Variants of a minibinder against a DUF4440 domain-containing protein

The target is a DUF4440 domain-containing protein from Actinomycetes.

Target sequence: MERPVEAMGAIPLRMYEAWNRADADGFFADFADDALFVDLDGTVRRDRTGMVAAQREAFATFLRGTRLVRGEVLDARTVGDGVGVVHARMGILLPGEQEPPASRFCMQLFVTARRDDRWVVVALENARILTPEAMVALESLATG

Starting binder sequence: MKKRYIEATFDPEDNIVTFLVLDEDDELLDEYIFDLNDPDTIDDLPPEVFDVMLQMFGGNPDNPPKFARVQIQ

Computed backbone of the complex, before any changes:
Amino acid sequence: MERPVEAMGAIPLRMYEAWNRADADGFFADFADDALFVDLDGTVRRDRTGMVAAQREAFATFLRGTRLVRGEVLDARTVGDGVGVVHARMGILLPGEQEPPASRFCMQLFVTARRDDRWVVVALENARILTPEAMVALESLATG
Amino acid sequence: MKKRYIEATFDPEDNIVTFLVLDEDDELLDEYIFDLNDPDTIDDLPPEVFDVMLQMFGGNPDNPPKFARVQIQ
Repeated sequence: MERPVEAMGAIPLRMYEAWNRADADGFFADFADDALFVDLDGTVRRDRTGMVAAQREAFATFLRGTRLVRGEVLDARTVGDGVGVVHARMGILLPGEQEPPASRFCMQLFVTARRDDRWVVVALENARILTPEAMVALESLATG
Repeated sequence: MKKRYIEATFDPEDNIVTFLVLDEDDELLDEYIFDLNDPDTIDDLPPEVFDVMLQMFGGNPDNPPKFARVQIQ
């Protein structure tokens, strides 16, 4: 029997594996039908079927040849009865690169829930990891 | 060090993105095209141009911006 932390922690890793196969169905396999997906620009999506369709199109076009690498689950824990959170990070590797730059790493926050004896994603927010250079630029804008 | 920029223009009628690589004086250094109807054209994009394409389409794929200017380097 898999413990909740192990079950929840496996979710991001399966998503990265599915991305690396260009498998849109597999990428969202652990998502609830009504899961929230928040993009980097703050756009919120609530339709898993639509997410899969959009991801399939993206894998055929502007995500073609990309890989998710250096995937790491930083924390996975329950925060209430049948509710959990997972923090993960990964880098997006482009064709022709050996290593993604720091600017293409993302922090991910998953909110999970236990449903029908398995853990599913009910919300995912991706966040860009700000580099020291980006932090300096933000300070310049704020003071100028 | 001289700064460089990429200006990207998306034409939704033709489904083409044009990328201009510019120096800080807006002089053209390179030009690239991605045709969403011919995805093999993605193979011509160097990583720094590809990255701009990801920024355009990765945020809101239903309504991507028609123009972006991104500092690179």

Every structure and binding outcome here is predicted by computation, and none has been measured.

1. What does D51F do to the starting design, where the binder's Asp51, in helix 2, forms a salt bridge with target Arg104? Result: Predicted affinity is far lower, and the starting design remains the current lead. The variant cannot be placed on the target with confidence. Phenylalanine removes the negative charge and adds a bulky ring, and either could be responsible.

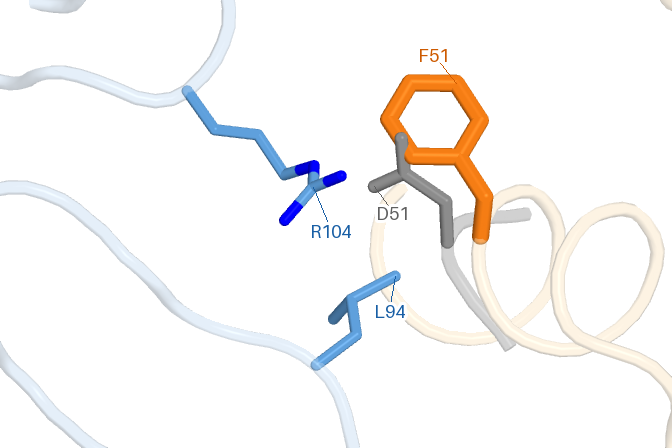
D51F near target Leu94 and Arg104, with the old side chain in gray, the new one in orange and target residues in blue. Each close-up shows one of several predicted models, with close polar atoms joined by dashes; the text follows the consensus of the predictions, so the two can differ.

2. How does F50R fare, replacing a helix 2 ring that rests against target Phe62, Thr66, Leu94 and Pro95? Result: It comes out ahead in the prediction and becomes the current lead. Arg50 still lies against target Leu94 and Pro95 and adds a hydrogen bond to the backbone of target Arg64. Arginine probably suits these loops because it combines a nonpolar stem with a hydrogen-bonding tip. New contacts from binder Tyr5, Pro65 and Lys66 to the target's C-terminal end may also contribute.

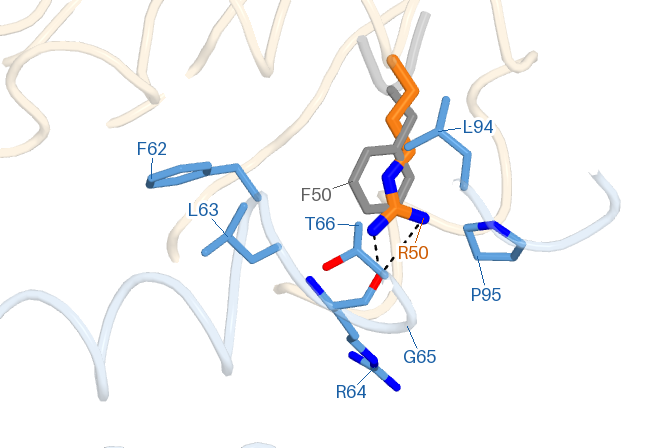
F50R among target residues Phe62 to Thr66, Leu94 and Pro95.

3. What happens with F57S, where the binder's Phe57, in helix 2, leans on target Phe62? Result: The variant falls behind the current lead in the prediction. Ser57 still touches Phe62, but binder Leu54 loses its contact with that ring, while binder Pro39 gains one with target Thr61. A small polar side chain likely covers the target's aromatic ring less well than another ring does.

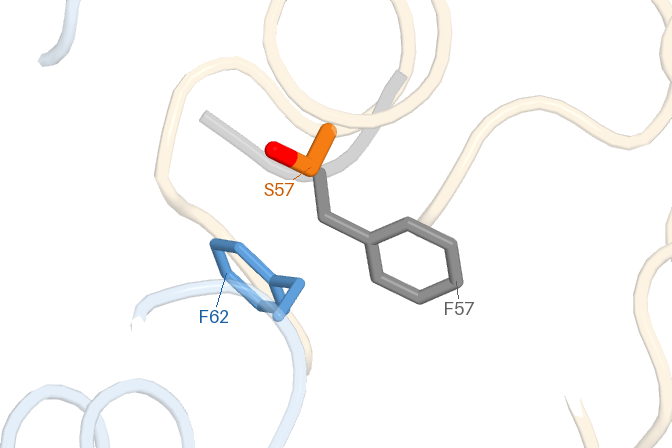
F57S beside target Phe62.

4. In helix 1, the binder's Ile42 sits against target Arg64. What is the effect of I42Y? Result: The change is dropped, as predicted affinity is much lower. No reliable bound arrangement emerges, so there are no new contacts to read. The long ring and polar hydroxyl of tyrosine may not fit the space that a compact isoleucine occupies.

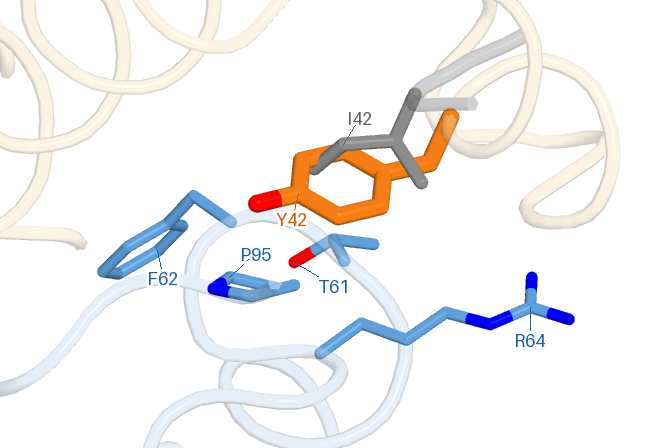
I42Y with target Thr61, Phe62, Arg64 and Pro95.

5. What comes of R50M, given that the binder's Arg50 hydrogen-bonds to the backbone of target Arg64 and touches target Leu94 and Pro95? Result: This variant lands far behind in the prediction, with no dependable placement on the target, and Arg50 stays. Methionine's side chain cannot donate the hydrogen bond. It also lacks the broad ring of the original phenylalanine, so it plausibly offers neither way of holding these loops.

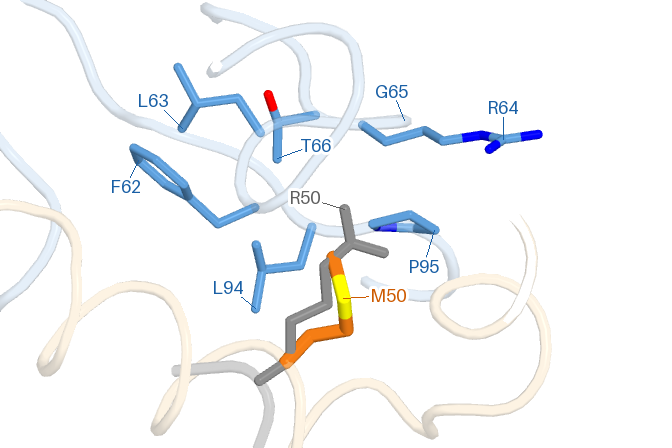
R50M alongside target residues Phe62 to Thr66, Leu94 and Pro95.

6. Does D62N matter, at a binder loop position where the current lead's aspartate only grazes target Arg45? Result: Predicted affinity is about the same, and Asp62 is retained. Asn62 brushes target Ala54 instead, while binder Pro39 meets target Thr61 and binder Asp51 settles against target Arg104. The negative charge at position 62 seems to add little in this setting.

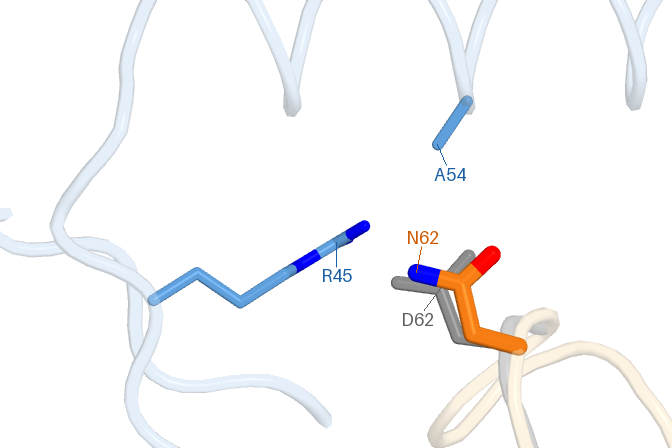
D62N with target Arg45 and Ala54.

7. The binder's Pro47, in helix 2, makes only faint contact with target Leu94. How does P47I compare? Result: Predicted affinity is higher, and P47I joins F50R in the current lead. Ile47 rests against target Glu97. Elsewhere, binder Pro39 gains contact with target Thr61, and binder Val70 parts from target Ala137. The branched side chain probably reaches the target loop better than proline's tight ring, though removing proline could also alter the helix.

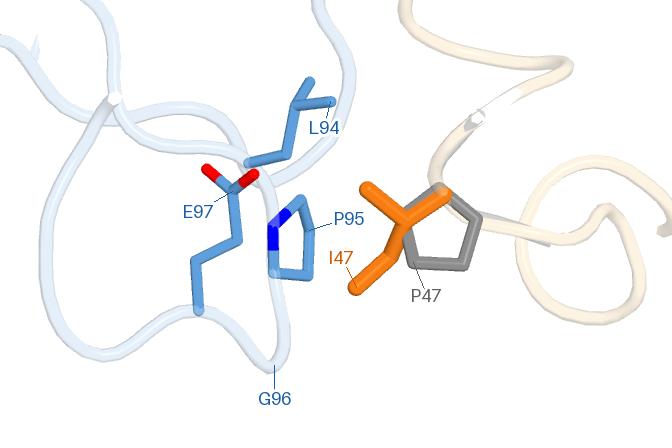
P47I next to target Leu94, Pro95, Gly96 and Glu97.

8. What about R50W, now that the binder's Arg50 hydrogen-bonds to the backbone of target Phe62 and Arg64 and lies along target Leu94 and Pro95? Result: The prediction puts it behind, so arginine is kept. Trp50 preserves the bond to Phe62 and the packing, but touches Arg64 without bonding to its backbone. Binder Asp43 gains a salt bridge to Arg64, while binder Ile42 loses contact with it. Since arginine also outranks phenylalanine and methionine, its capacity to bond with this stretch of backbone appears to count for more than nonpolar bulk.

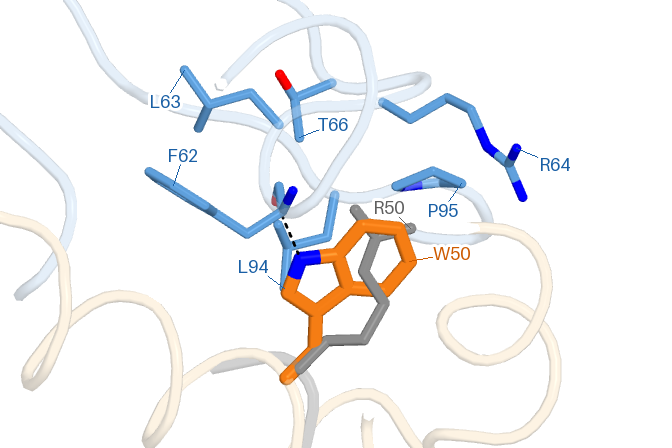
R50W among target Phe62, Leu63, Arg64, Thr66, Leu94 and Pro95.

9. How does the design respond to L54M, where the binder's Leu54, in helix 2, nestles against target Phe62, Ile92 and Arg104? Result: Predicted affinity is lower, and Leu54 stays. Met54 keeps Ile92 and Arg104 but trades Phe62 for target Leu63 and Leu94, and binder Arg50 loses its own contact with Leu94. The longer, more flexible chain may fit less snugly and disturb its neighbour on the helix.

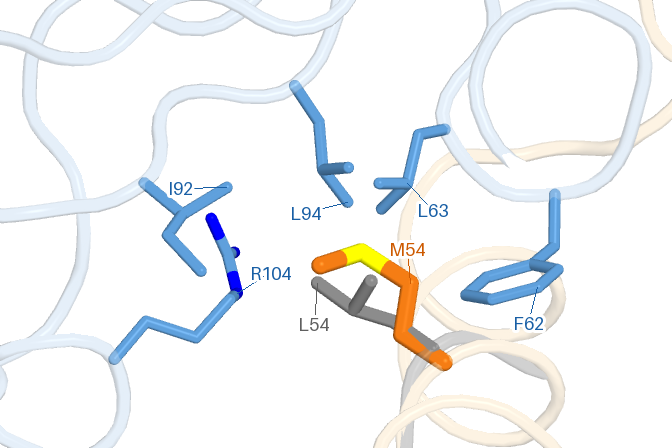
L54M with target Phe62, Leu63, Ile92, Leu94 and Arg104.

10. What follows from F67Y in strand 4, where the backbone of binder Phe67 hydrogen-bonds to that of target Ala142? Result: The two designs are roughly level in the prediction, and the current lead stands. Tyr67 touches target Gly144 in place of that bond, and binder Arg50 loses contact with target Pro95. The added hydroxyl apparently brings no net benefit at the tip of the target chain.

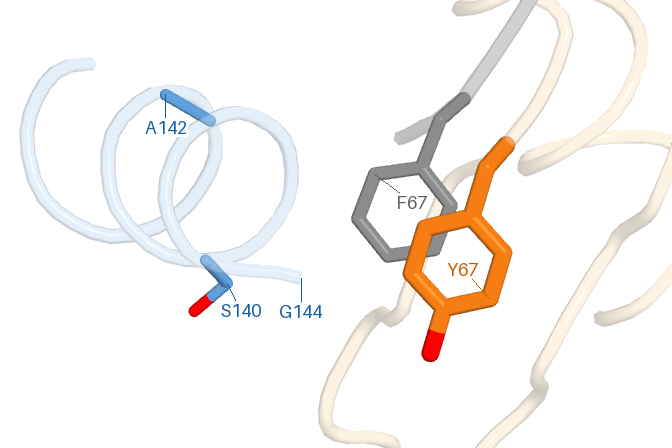
F67Y near target Ser140, Ala142 and Gly144.

11. The binder's Met53, in helix 2, presses on target Phe62. What does M53F bring? Result: With lower predicted affinity, the change is set aside. Phe53 still meets Phe62. Binder Asn60 gains a hydrogen bond to target Asp41, binder Ile42 replaces Pro39 against target Thr61, and binder Arg50 slips off target Pro95. A rigid ring may force adjustments that pliable methionine avoids, although the contacts show no clear cause.

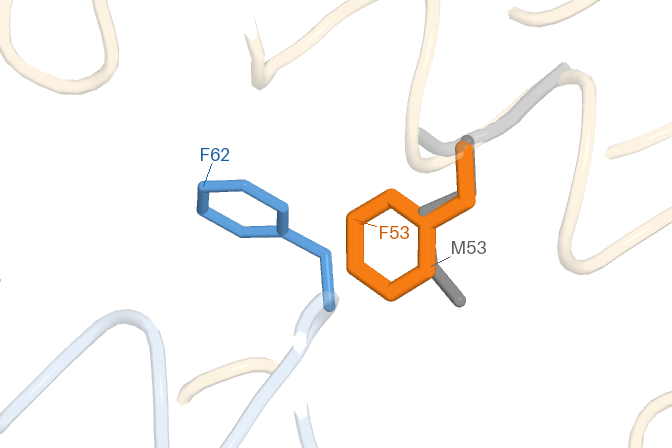
M53F beside target Phe62.

12. What happens when L54D puts an acid where the binder's leucine contacts target Phe62, Ile92 and Arg104? Result: The variant trails far behind in the prediction and is not kept. Its position on the target is too uncertain to interpret. Although target Arg104 offers an opposite charge nearby, the site is largely nonpolar, and burying a carboxylate there probably costs more than a salt bridge could repay.

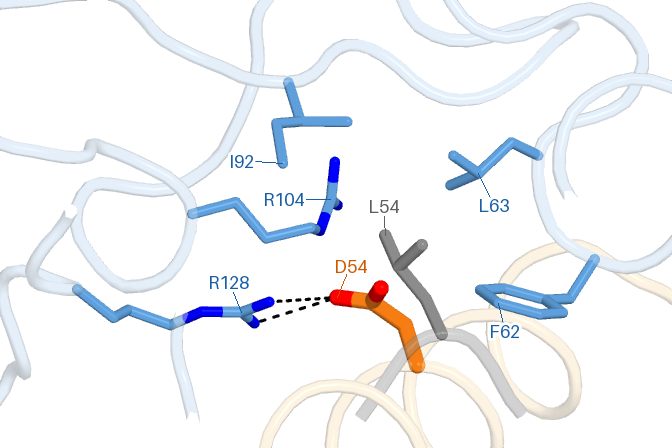
L54D with target Phe62, Leu63, Ile92, Arg104 and Arg128.

13. How does L54T do, with a smaller, uncharged residue replacing that same leucine against target Phe62, Ile92 and Arg104? Result: Predicted affinity is lower, so leucine again remains. Thr54 only skims target Phe62, Leu63 and Leu94, and is likely too short and polar to fill the space. Together with methionine and aspartate, it suggests that the site favors both the nonpolar character and the shape of leucine.

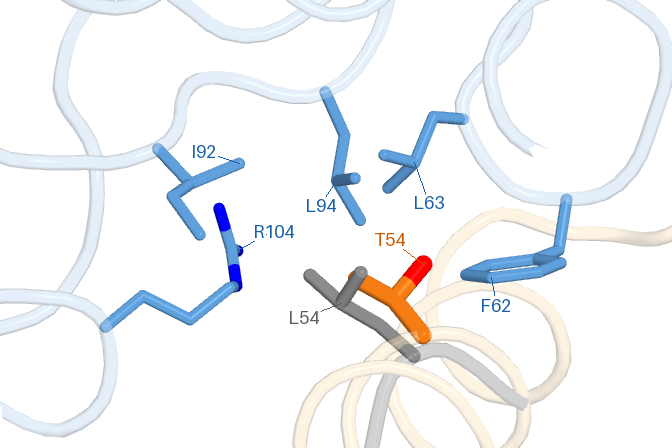
L54T among target Phe62, Leu63, Ile92, Leu94 and Arg104.

14. What is the effect of I47V, which trims a carbon from the binder side chain lying against target Glu97? Result: The prediction is essentially unchanged, and the current lead keeps Ile47. Val47 makes the same contact with Glu97, which suggests that a compact branched side chain is enough here.

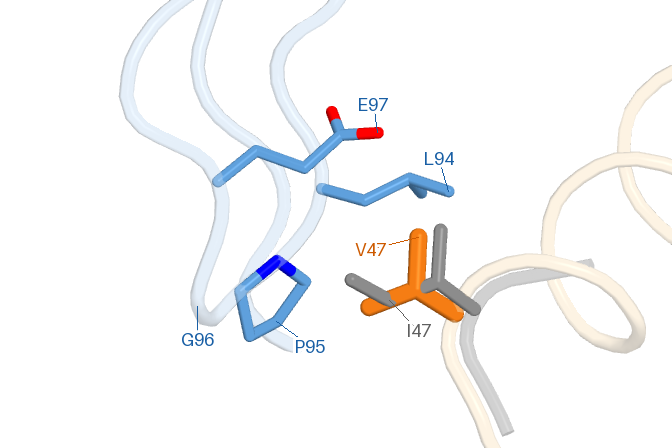
I47V next to target residues Leu94 to Glu97.

15. The binder's Asn15, in strand 2, has no consistent contact with the target. What does N15R do? Result: The variant comes out ahead in the prediction, and the current lead now carries N15R+P47I+F50R. Arg15 forms a salt bridge with Glu57 on a target helix. Its length and positive charge probably let it pair with an acid beyond the reach of asparagine, widening the interface.

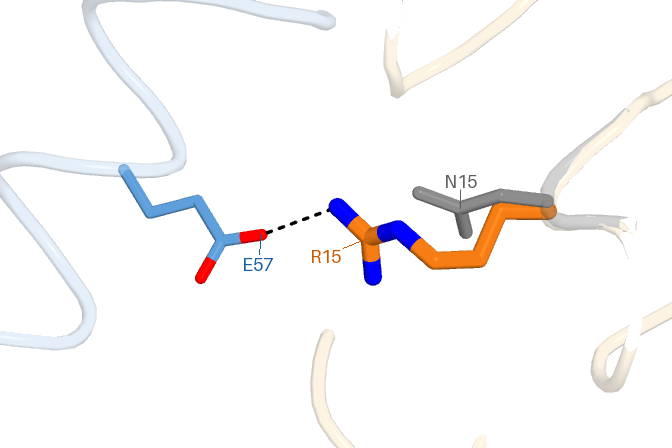
N15R with target Glu57.

16. How does the charge reversal R69E fare in strand 4, where the binder's Arg69 lightly brushes target Ser140 and Leu141? Result: Predicted affinity hardly moves, and the change is not adopted. Glu69 keeps a faint contact with Leu141, while binder Gly59 gains backbone hydrogen bonds to target Leu40 and Asp41. Position 69 seems too peripheral for its charge to matter much.

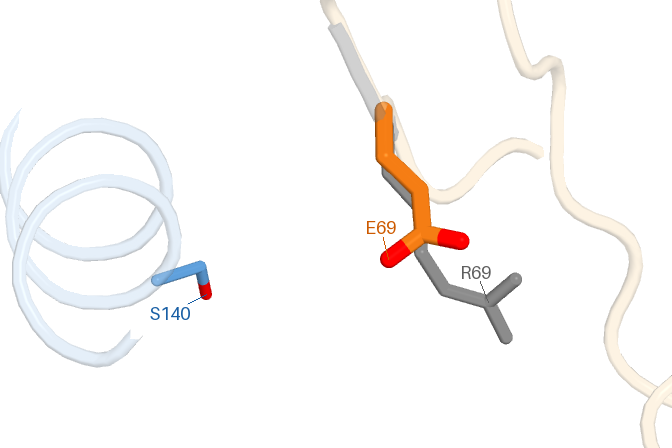
R69E near target Ser140.

17. What comes of L36F, in a binder loop where the leucine just reaches target Thr61? Result: Predicted affinity is higher, and L36F is added to the current lead. Phe36 makes fuller contact with Thr61, probably because the larger ring spans a gap that leucine leaves. Binder Asp43 also gains a salt bridge to target Arg64, which may help. Meanwhile, binder Pro39 leaves Thr61, and binder Ile42 leaves target Phe62.

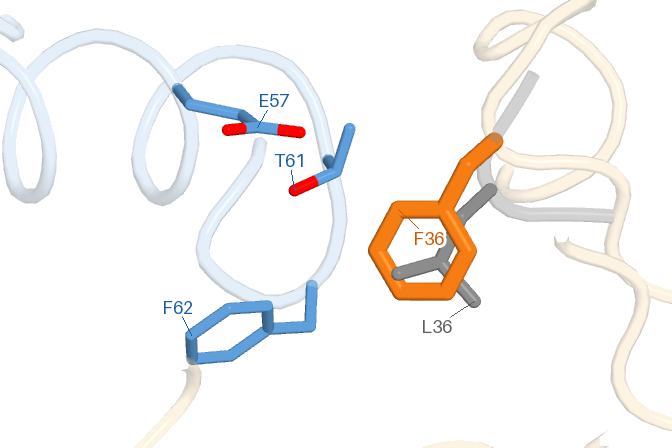
L36F alongside target Glu57, Thr61 and Phe62.

18. Does F10Y make a difference in strand 1, where the binder's Phe10 has no lasting contact with the target? Result: It is about even with the current lead in the prediction, and Phe10 stays. Tyr10 does not engage the target either, so its hydroxyl presumably has no partner across the interface.

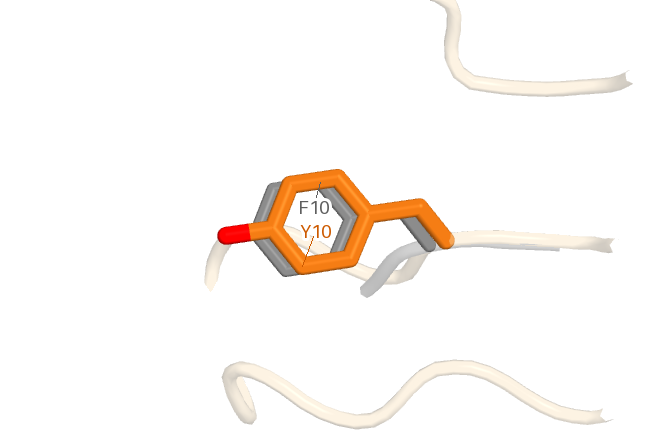
F10Y, with no target residue close enough to be drawn.

19. What does I47F do, with the binder's Ile47 now resting on target Gly96 and Glu97? Result: The variant comes out behind in the prediction, and Ile47 is kept. Phe47 touches target Leu94 and Glu97, while binder Arg50 loses contact with Leu94. The ring may compete with Arg50 for space, whereas isoleucine and valine seem to reach further than proline without crowding it.

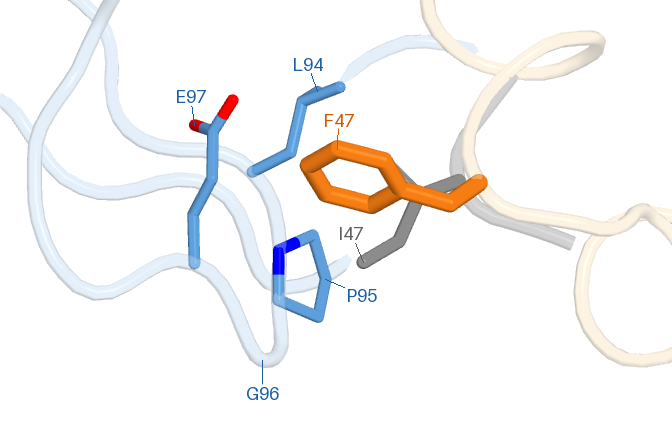
I47F next to target Leu94, Pro95, Gly96 and Glu97.

The best design overall is N15R+L36F+P47I+F50R. Its predicted affinity is far higher than that of the starting design, and its interface is modelled with confidence.

Final binder sequence: MKKRYIEATFDPEDRIVTFLVLDEDDELLDEYIFDFNDPDTIDDLPIEVRDVMLQMFGGNPDNPPKFARVQIQ

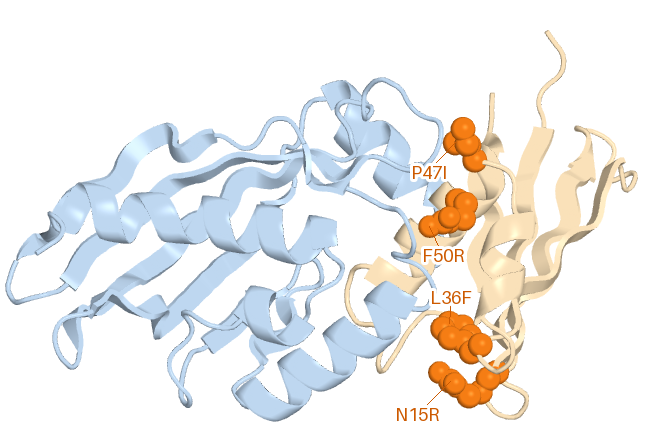
The whole final complex, with the target in pale blue, the binder in pale orange and the side chains that differ from the start as orange spheres.

What does this target want from a binder? The predictions favor a helix laid against the target loops around Phe62 and Leu94. On the binder's helix 2, they favor arginine at position 50 to hydrogen-bond with the target backbone, leucine at 54 against target Ile92 and Arg104, and Met53 and Phe57 around target Phe62. Binder position 47 does best with isoleucine or valine beside target Glu97, and position 51 with aspartate, rather than phenylalanine, opposite target Arg104.

Around that core, the predictions favor binder Arg15 paired with target Glu57, binder Phe36 on target Thr61, and a compact binder Ile42 beside target Thr61 and Arg64. The final model also pairs binder Asp40 and Asp43 with target Arg64, though no variant tests those acids. The changes tried at binder positions 10, 62, 67 and 69 make little predicted difference.

The predictions weigh most heavily against an acid at binder position 54, methionine at 50, phenylalanine at 51 and tyrosine at 42. They also disfavor small polar residues at 54 or 57, methionine at 54, and aromatic rings at 47, 50 or 53.